The binder examined here covers a surface of the YbaK/aminoacyl-tRNA synthetase-associated domain-containing protein from Nocardiaceae, made up of an exposed strand, the helix before it and neighbouring loops. The binder, a 63-residue miniprotein, lays a short strand alongside the target's and rests two helices on the adjoining surface. All structures and binding outcomes below are computed predictions, not measurements.

Target sequence: MNELHEQVAAALEEFRLPIVIHDHSSFELPVLSPNDVSRTLGISLGRITKSVLLQQQSGTRFVLAVCPIDRRIDMASISRHLGLGRLEVAVEASVSKKCGYQRLGVSPLGLPRDVVVVIDTSLMAYPTVVVGGGNVGIEVELSPWDLAEACNAQIVEITDG

Starting binder: ELIILTEKEKKRIEEKMLETLFKEKGVDPDSPGFDIEKFYRKYAPEFIELYRKFVAEILEEKQ

Computed backbone of the complex, before any changes:
């Protein structure tokens, strides 16, 4: 049985967000890919997200980008929108140190206030989306509007789609 | 404490949202040209209000 990371739980409580918890160990079939989550939940891949920590190549700023799992992040678009210069994917050690999460368990919830969260515009069209629960094997389904508010997120077109 | 909805409650909320908008907008979801993804995009603002309304109703029922 997997549990939400304490940072994620604290953020959800602080903002009083209604959620559905998805513990992959409770699924009837093993989760080997995002398609397995999509099939089990009966929702499109476009509602299942990935959260990628980015960092400035020549600075100290971090950005957490949230987008559909099946799309590519356009780092140039994010950099241009935020005015942060060149960005790169943060290494595992930076993810752990800055966010308190393992890379595979990253959530946009519960982050330090100096991490800028950007959410891809495509996600805002759905009644709910699925994000990481802060630990491997557990996810949270919630309103993307609630997510954006809780993360103080910017809504930006951040993928090639 | 966390506010947790069950999968059944989430599906009920989503069904009520869609039923409400299908009726209001005169949309036939069984038509060959219907695309749920485009429908979500077109009526996203209305979904915000309906989602909040129906979540509140479910939570009141649980008291």
């Amino acid at each position: 049985m997997n549990e939400l990371h304490e940072q994620v739980a604290a953020a959800l409580e602080e903002f009083r967000l209604p959620i559905v918890i998805h513990d992959h160990s409770s699924f009837e079939l093993p989760v080997l890919s995002p398609n397995d989550v999509s099939r089990t939940l009966g929702i499109s891949l476009g509602r299942i997200t990935k959260s990628v920590l980015l960092q400035q190549q020549s600075g100290t700023r971090f950005v957490l980008a949230v987008c559909p799992i099946d799309r590519r992040i356009d780092m140039a678009s994010i950099s241009r929108h935020l005015g942060l210069g060149r960005l790169e994917v943060a290494v595992e050690a930076s993810v752990s140190k800055k966010c308190g999460y393992q890379r595979l368990g990253v959530s946009p919830l519960g982050l330090p206030r100096d991490v800028v969260v950007v959410i891809d515009t495509s996600l805002m069209a759905y009644p709910t989306v699925v994000v990481g629960g802060g630990n491997v094997g557990i996810e949270v389904e919630l309103s993307p509007w609630d997510l954006a508010e809780a993360c103080n997120a910017q809504i930006v077109e951040i993928t090639d789609g | 404490e966390l506010i947790i909805l069950t999968e059944k409650e989430k599906k009920r909320i989503e069904e009520k949202m869609l039923e409400t908008l299908f009726k209001e907008k005169g949309v036939d979801p069984d038509s060959p040209g219907f695309d749920i993804e485009k429908f979500y995009r077109k009526y996203a603002p209305e979904f915000i209000e309906l989602y909040r309304k129906f979540v509140a109703e479910i939570l009141e029922e649980k008291q």

Each variant is built on, and compared with, the best design so far, called the baseline. Substitutions always refer to the binder.

## Variant 1: Arg41→Lys

Arg41, in the second helix, packs against target Ala125. With Arg41→Lys, the predicted association seems to hold. Lysine only grazes Ala125, suggesting that this contact contributes little. The baseline is unchanged.

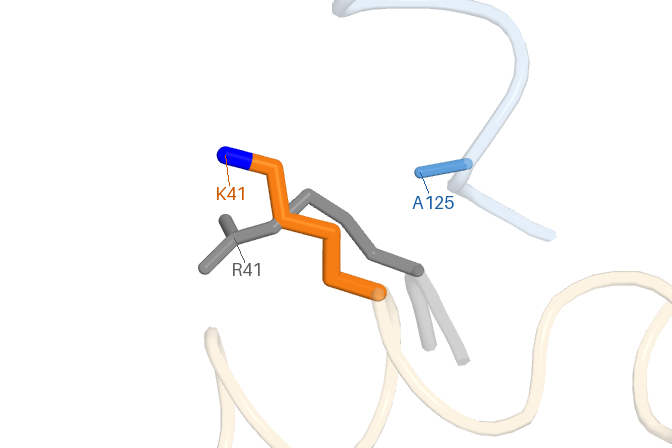
Arg41→Lys beside target Ala125, with the old side chain gray, the new one orange and target residues blue. Here and below, any dashes link polar atoms that lie close in one sampled model; the text counts only contacts that most of the models share.

## Variant 2: Leu5→Asp, Thr6→Gly, Glu14→Trp

Leu5 forms a backbone hydrogen bond with target Ile19, loop residue Thr6 brushes target Val20, and first-helix Glu14 makes a salt bridge with target Arg47. This variant is predicted to be strongly affinity-lowering and is discarded. No reliable pose emerges. A destabilised strand or the loss of Glu14's charge could be responsible.

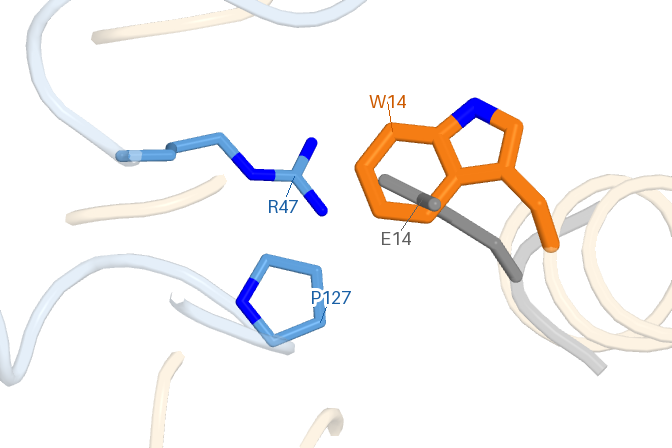
Glu14→Trp with target Arg47 and Pro127.

## Variant 3: Glu7→Ala, Met17→Tyr, Tyr40→Asn

In the first helix, Glu7 lies near the like-charged target Glu141, and Met17 rests on target Pro127. Second-helix Tyr40 packs against target Tyr126 and Pro127. The predicted binding outlook is negative, so the baseline stands. Tyr17 still meets Pro127, but Ala7 has no stable contact, Asn40 merely skims target Ala125, and binder Glu37 loses Tyr126. Removing the ring at position 40 plausibly loosens this patch.

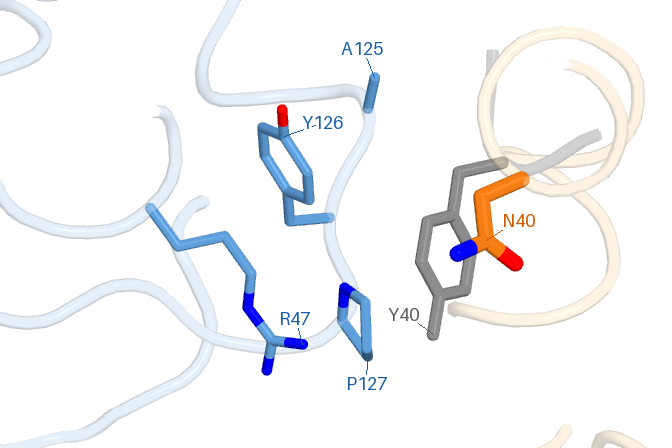
Tyr40→Asn with target Arg47, Ala125, Tyr126 and Pro127.

## Variant 4: Met17→Ala, Glu37→Asp, Glu46→Asp

Met17 rests on target Pro127. In the second helix, Glu37 hydrogen-bonds to target Ser44 and Tyr126, while Glu46 has no lasting contact. Put simply, these substitutions are predicted to make the binder stick more tightly, and all three enter the baseline. Asp37 keeps both hydrogen bonds, binder Phe47 reaches the Pro127 that Ala17 vacates, and binder Glu7 gains a hydrogen bond to target His22. The shorter acid may fit better, but no single substitution can be credited.

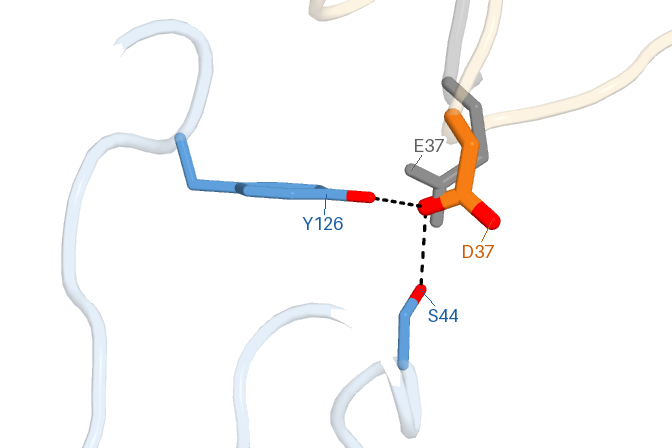
Glu37→Asp with target Ser44 and Tyr126.

## Variant 5: Glu7→Val, Lys11→Asn, Glu14→Leu

Glu7 bonds to target His22, Lys11 grazes target Leu41, and Glu14 pairs with target Arg47 while packing on Pro127. The binder bearing these substitutions is expected to engage less tightly than the baseline and is set aside. Val7 makes only light contacts and Asn11 no steady ones. Leu14 retains Pro127 but cannot form the salt bridge, and binder Asp37 loses both hydrogen bonds. The missing charge at position 14 is a plausible cause.

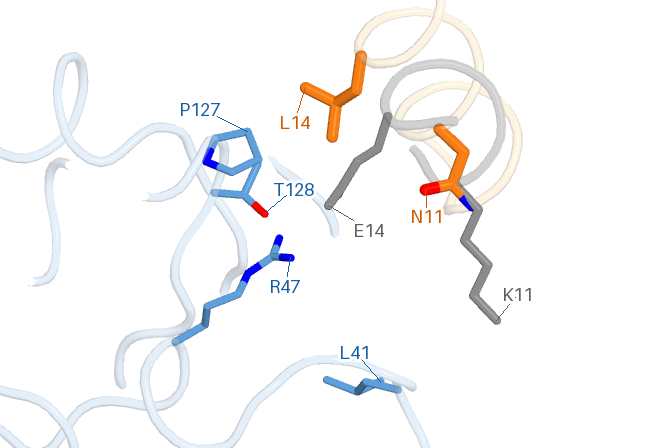
Glu14→Leu and Lys11→Asn with target Leu41, Arg47, Pro127 and Thr128.

## Variant 6: Asp37→Ala

Asp37 hydrogen-bonds to target Ser44 and Tyr126 and packs against the latter. With Asp37→Ala, the modelled association deteriorates sharply, and aspartate is retained. Alanine only brushes target Ala125, and binder Ala44 and Tyr51 lose their packing too. The carboxylate, a good acceptor for hydroxyl groups, appears to anchor the whole second helix.

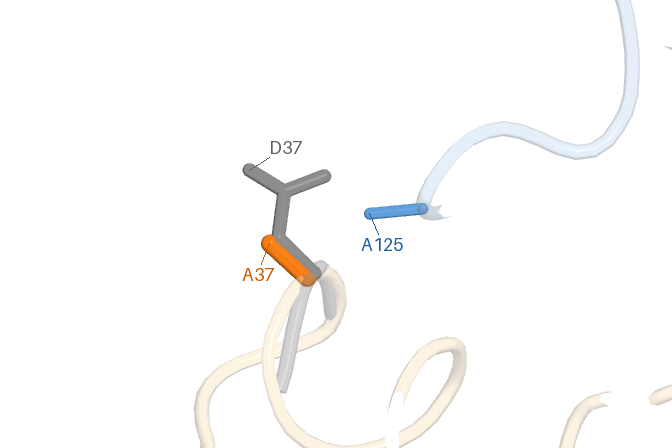
Asp37→Ala near target Ala125, with the old binder laid onto the new pose.

## Variant 7: Leu2→Met, Leu5→Ala, Ala44→Pro

Leu2, just before the strand, packs against target Ala9, Leu12 and Glu13. Leu5 pairs with target Ile19, and second-helix Ala44 sits on target Ala125. The variant is predicted to be strongly affinity-lowering and is dropped. Met2 trades Ala9 for Ile19, while Ala5 and Pro44 preserve the old contacts. These modest shifts hardly explain the loss; proline, lacking a backbone NH, may strain the helix.

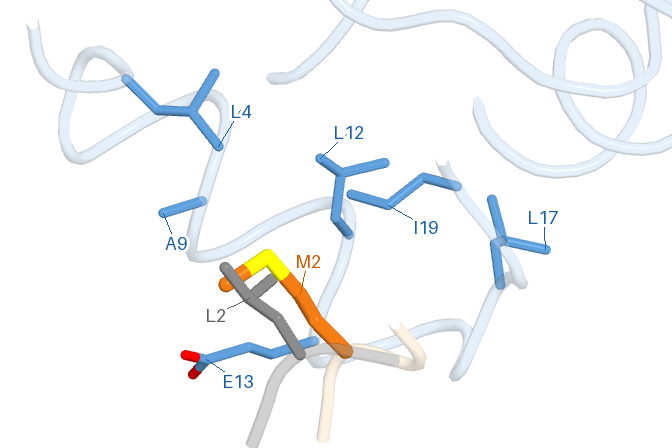
Leu2→Met with target Leu4, Ala9, Leu12, Glu13, Leu17 and Ile19.

## Variant 8: Glu1→Lys, Leu5→Ala, Tyr51→Pro

Terminal Glu1 skims target Glu13, Leu5 pairs with target Ile19, and second-helix Tyr51 covers target Pro127 and Thr128. The computed outlook is strongly negative, leaving the baseline in place. Lys1 and Ala5 keep their predecessors' contacts, but Pro51 loses Thr128. A helical proline is again suspect, although Leu5→Ala, shared with variant 7, could also contribute.

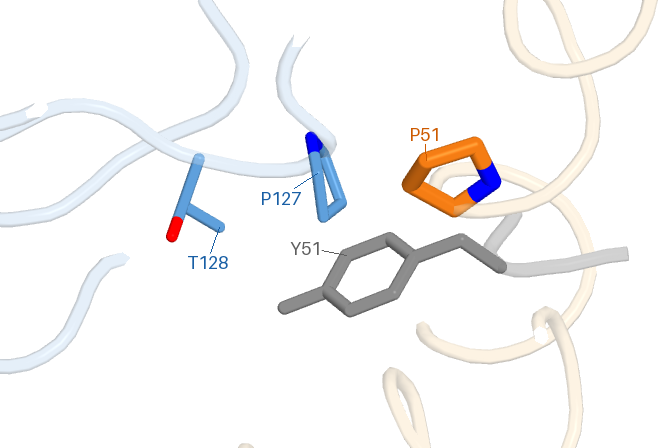
Tyr51→Pro with target Pro127 and Thr128.

## Variant 9: Leu2→Asn, Ile3→Tyr, Tyr40→Glu

Leu2 packs against the target's first helix, strand residue Ile3 rests on target Arg16 and Pro18 and pairs with Ile19, and Tyr40 covers target Tyr126 and Pro127. Together, the substitutions are predicted to make the binder stick far less tightly, and none is kept. The complex has no dependable pose. Polar replacements for two packing residues and a bulkier strand residue probably disturb both patches at once.

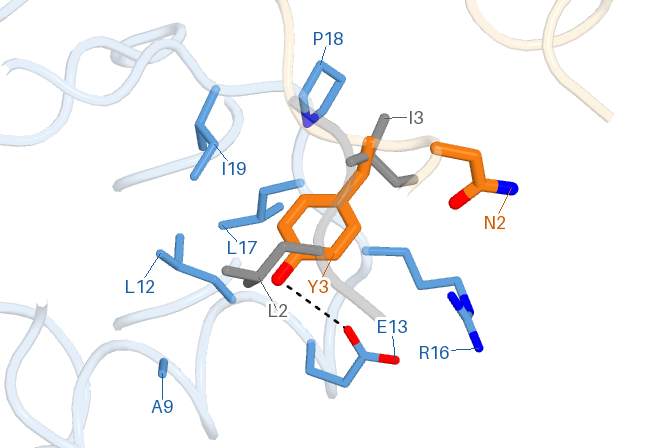
Ile3→Tyr and Leu2→Asn with target Ala9, Leu12, Glu13 and Arg16 through Ile19.

## Variant 10: Leu5→Phe, Glu7→Arg, Arg52→Ile

Leu5 pairs with target Ile19, Glu7 bonds to target His22, and second-helix Arg52 grazes target Trp145. This binder is expected to engage about as tightly as the baseline, which stays. Phe5 preserves the backbone bond, and Ile52 has no stable contact. Arg7 packs on target His22 and Leu41 and forms a salt bridge with Glu28, yet the variant shows no net benefit.

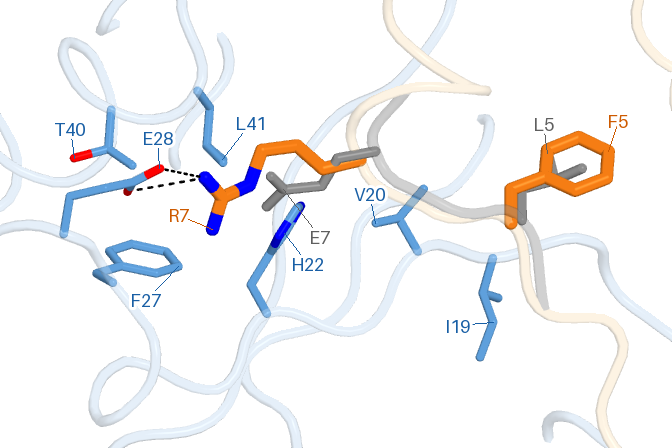
Glu7→Arg and Leu5→Phe with target Ile19, Val20, His22, Phe27, Glu28, Thr40 and Leu41.

## Variant 11: Glu7→Met

Glu7 both packs against and hydrogen-bonds to target His22. With Glu7→Met, the predicted association seems to hold, and the baseline is unchanged. Methionine lies against target His22 and Leu41, so the hydrogen bond appears replaceable.

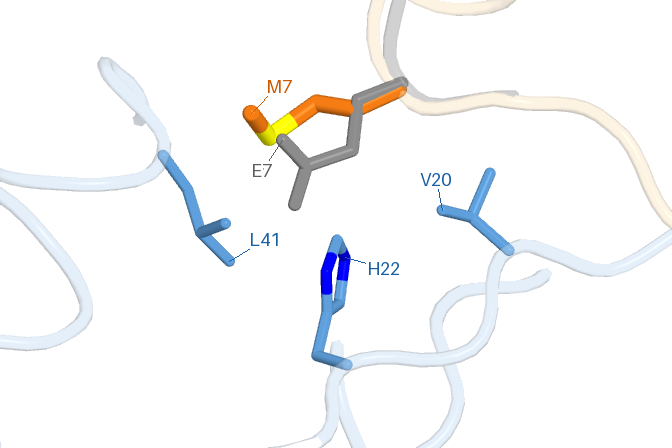
Glu7→Met with target Val20, His22 and Leu41.

## Variant 12: Glu7→Val

The same glutamate, bonded to target His22, now gives way to a small branched residue. Glu7→Val is predicted to be affinity-enhancing and joins the baseline. Valine only lightly touches target Val20 and His22, so contacts do not explain the gain. Nor does removing an acid near target Glu141 suffice, since methionine does that too. The loss in variant 5 probably arose from its other substitutions.

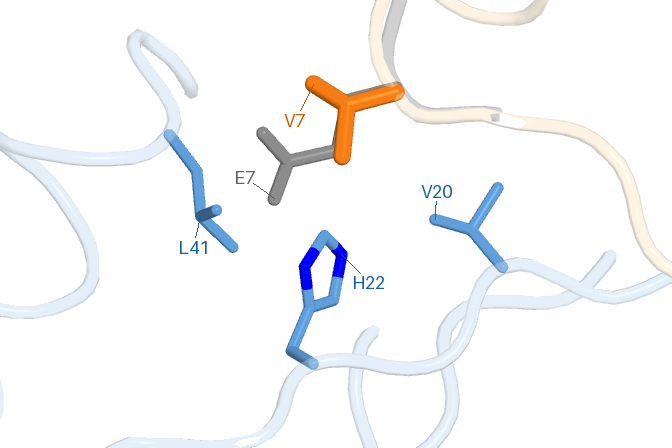
Glu7→Val with target Val20, His22 and Leu41.

## Variant 13: Glu14→Ile

Glu14 pairs with target Arg47 and packs on Pro127, close to the like-charged Glu141. The predicted outlook for Glu14→Ile is strongly negative, and glutamate stays. Isoleucine keeps the Pro127 contact, but the salt bridge disappears and binder Asp37 loses both hydrogen bonds, as with leucine. The charge pair evidently helps position the binder in a way that nonpolar packing cannot.

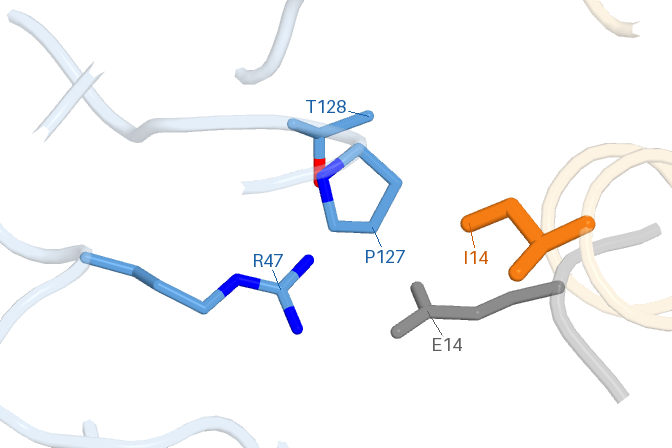
Glu14→Ile with target Arg47, Pro127 and Thr128.

## Variant 14: Glu15→Gln, Leu21→Val, Ile48→Lys

First-helix Glu15 and Leu21 make no lasting target contact, while second-helix Ile48 packs against target Trp145. These substitutions are predicted to make the binder stick more tightly, and all are carried forward. Gln15 and Val21 remain off the interface, Lys48 keeps the Trp145 contact, and binder Arg41 regains target Ala125. Lysine's long chain and positive charge may suit the aromatic ring, though its contribution is not isolated.

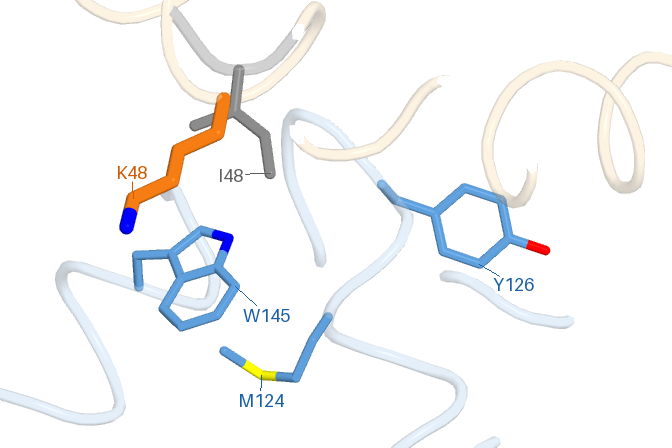
Ile48→Lys with target Met124, Tyr126 and Trp145.

## Variant 15: Tyr40→Trp

Tyr40 lies against target Tyr126 and Pro127. The binder bearing Tyr40→Trp is expected to engage far less tightly than the baseline, so tyrosine remains. Tryptophan packs on target Ala125 instead, and binder Asp37 loses its hold on target Ser44 and Tyr126. Aromatic character alone seems insufficient, as the larger ring probably displaces the neighbouring anchor.

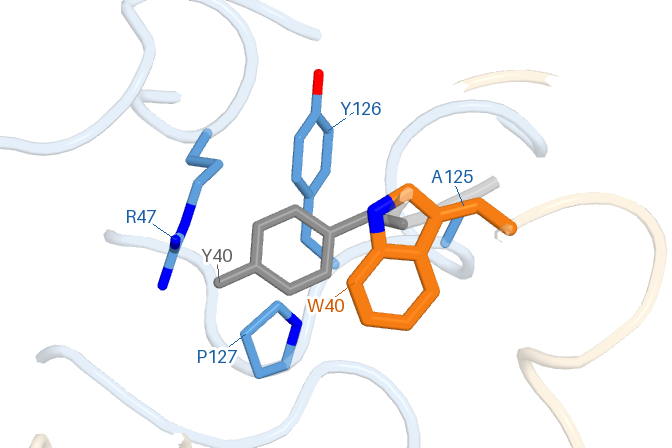
Tyr40→Trp with target Arg47, Ala125, Tyr126 and Pro127.

## Variant 16: Glu1→Ser

Glu1 makes a glancing contact with target Glu13. With Glu1→Ser, the modelled association seems to hold, and the baseline stands. Serine touches Glu13 just as lightly, suggesting that repulsion at this terminus matters little.

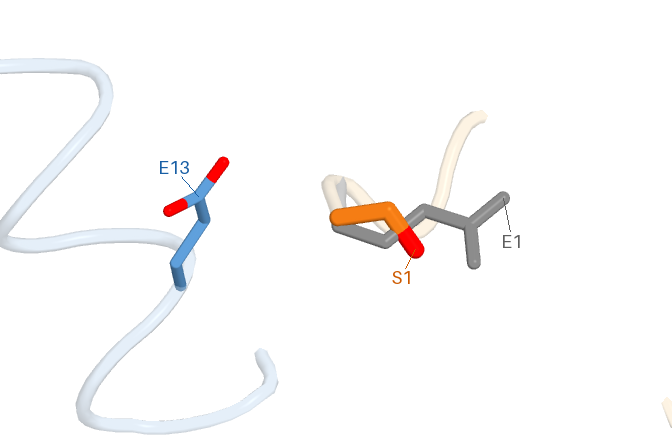
Glu1→Ser with target Glu13.

## Variant 17: Val7→Asp, Lys11→Glu, Lys48→Ala

Val7 brushes target Val20 and His22, Lys11 grazes target Leu41, and Lys48 packs against target Trp145. The variant is predicted to be affinity-lowering and is not adopted. Asp7 keeps the light contacts, Glu11 loses its contact, and Ala48 scarcely reaches Trp145. Reduced packing or added negative charge could each account for the decline.

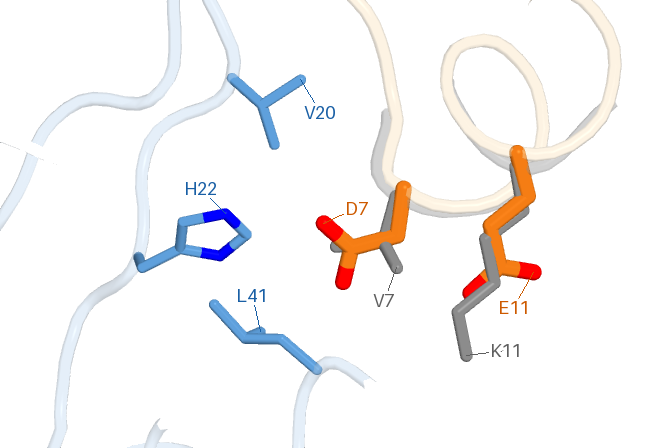
Val7→Asp and Lys11→Glu with target Val20, His22 and Leu41.

## The resulting design

The best design is variant 14, which carries Glu7→Val, Glu15→Gln, Met17→Ala, Leu21→Val, Glu37→Asp, Glu46→Asp and Ile48→Lys. It is predicted to bind far better than the starting design, with a confidently modelled interface.

Final binder: ELIILTVKEKKRIEQKALETVFKEKGVDPDSPGFDIDKFYRKYAPDFKELYRKFVAEILEEKQ

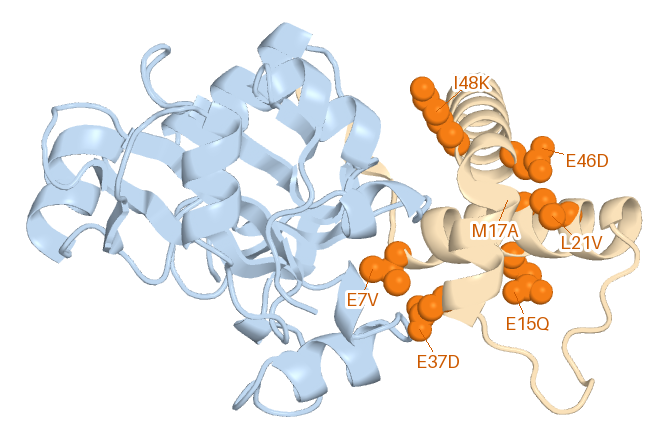
The final complex, with the target pale blue, the binder pale orange and side chains that differ from the start as orange spheres.

The predictions most clearly favor three binder residues: Glu14 opposite target Arg47, an acid at position 37 bonding to target Ser44 and Tyr126, and tyrosine at position 40 against target Tyr126 and Pro127. Valine is the preferred residue tested at position 7, whereas position 1 and, between arginine and lysine, position 41 appear permissive.

Less directly, they favor nonpolar Leu2 and Ile3 with a strand paired to target Ile19, a long side chain at position 48 against target Trp145, and Tyr51 over target Pro127 and Thr128. Binder Lys10 adds a salt bridge to target Glu141, and Val55 and Leu59 cover target Pro18, though these go untested. The changes to avoid are nonpolar replacements for the two anchoring acids, a bulkier ring at position 40 and, probably, polar residues at positions 2 and 40 or proline within the second helix.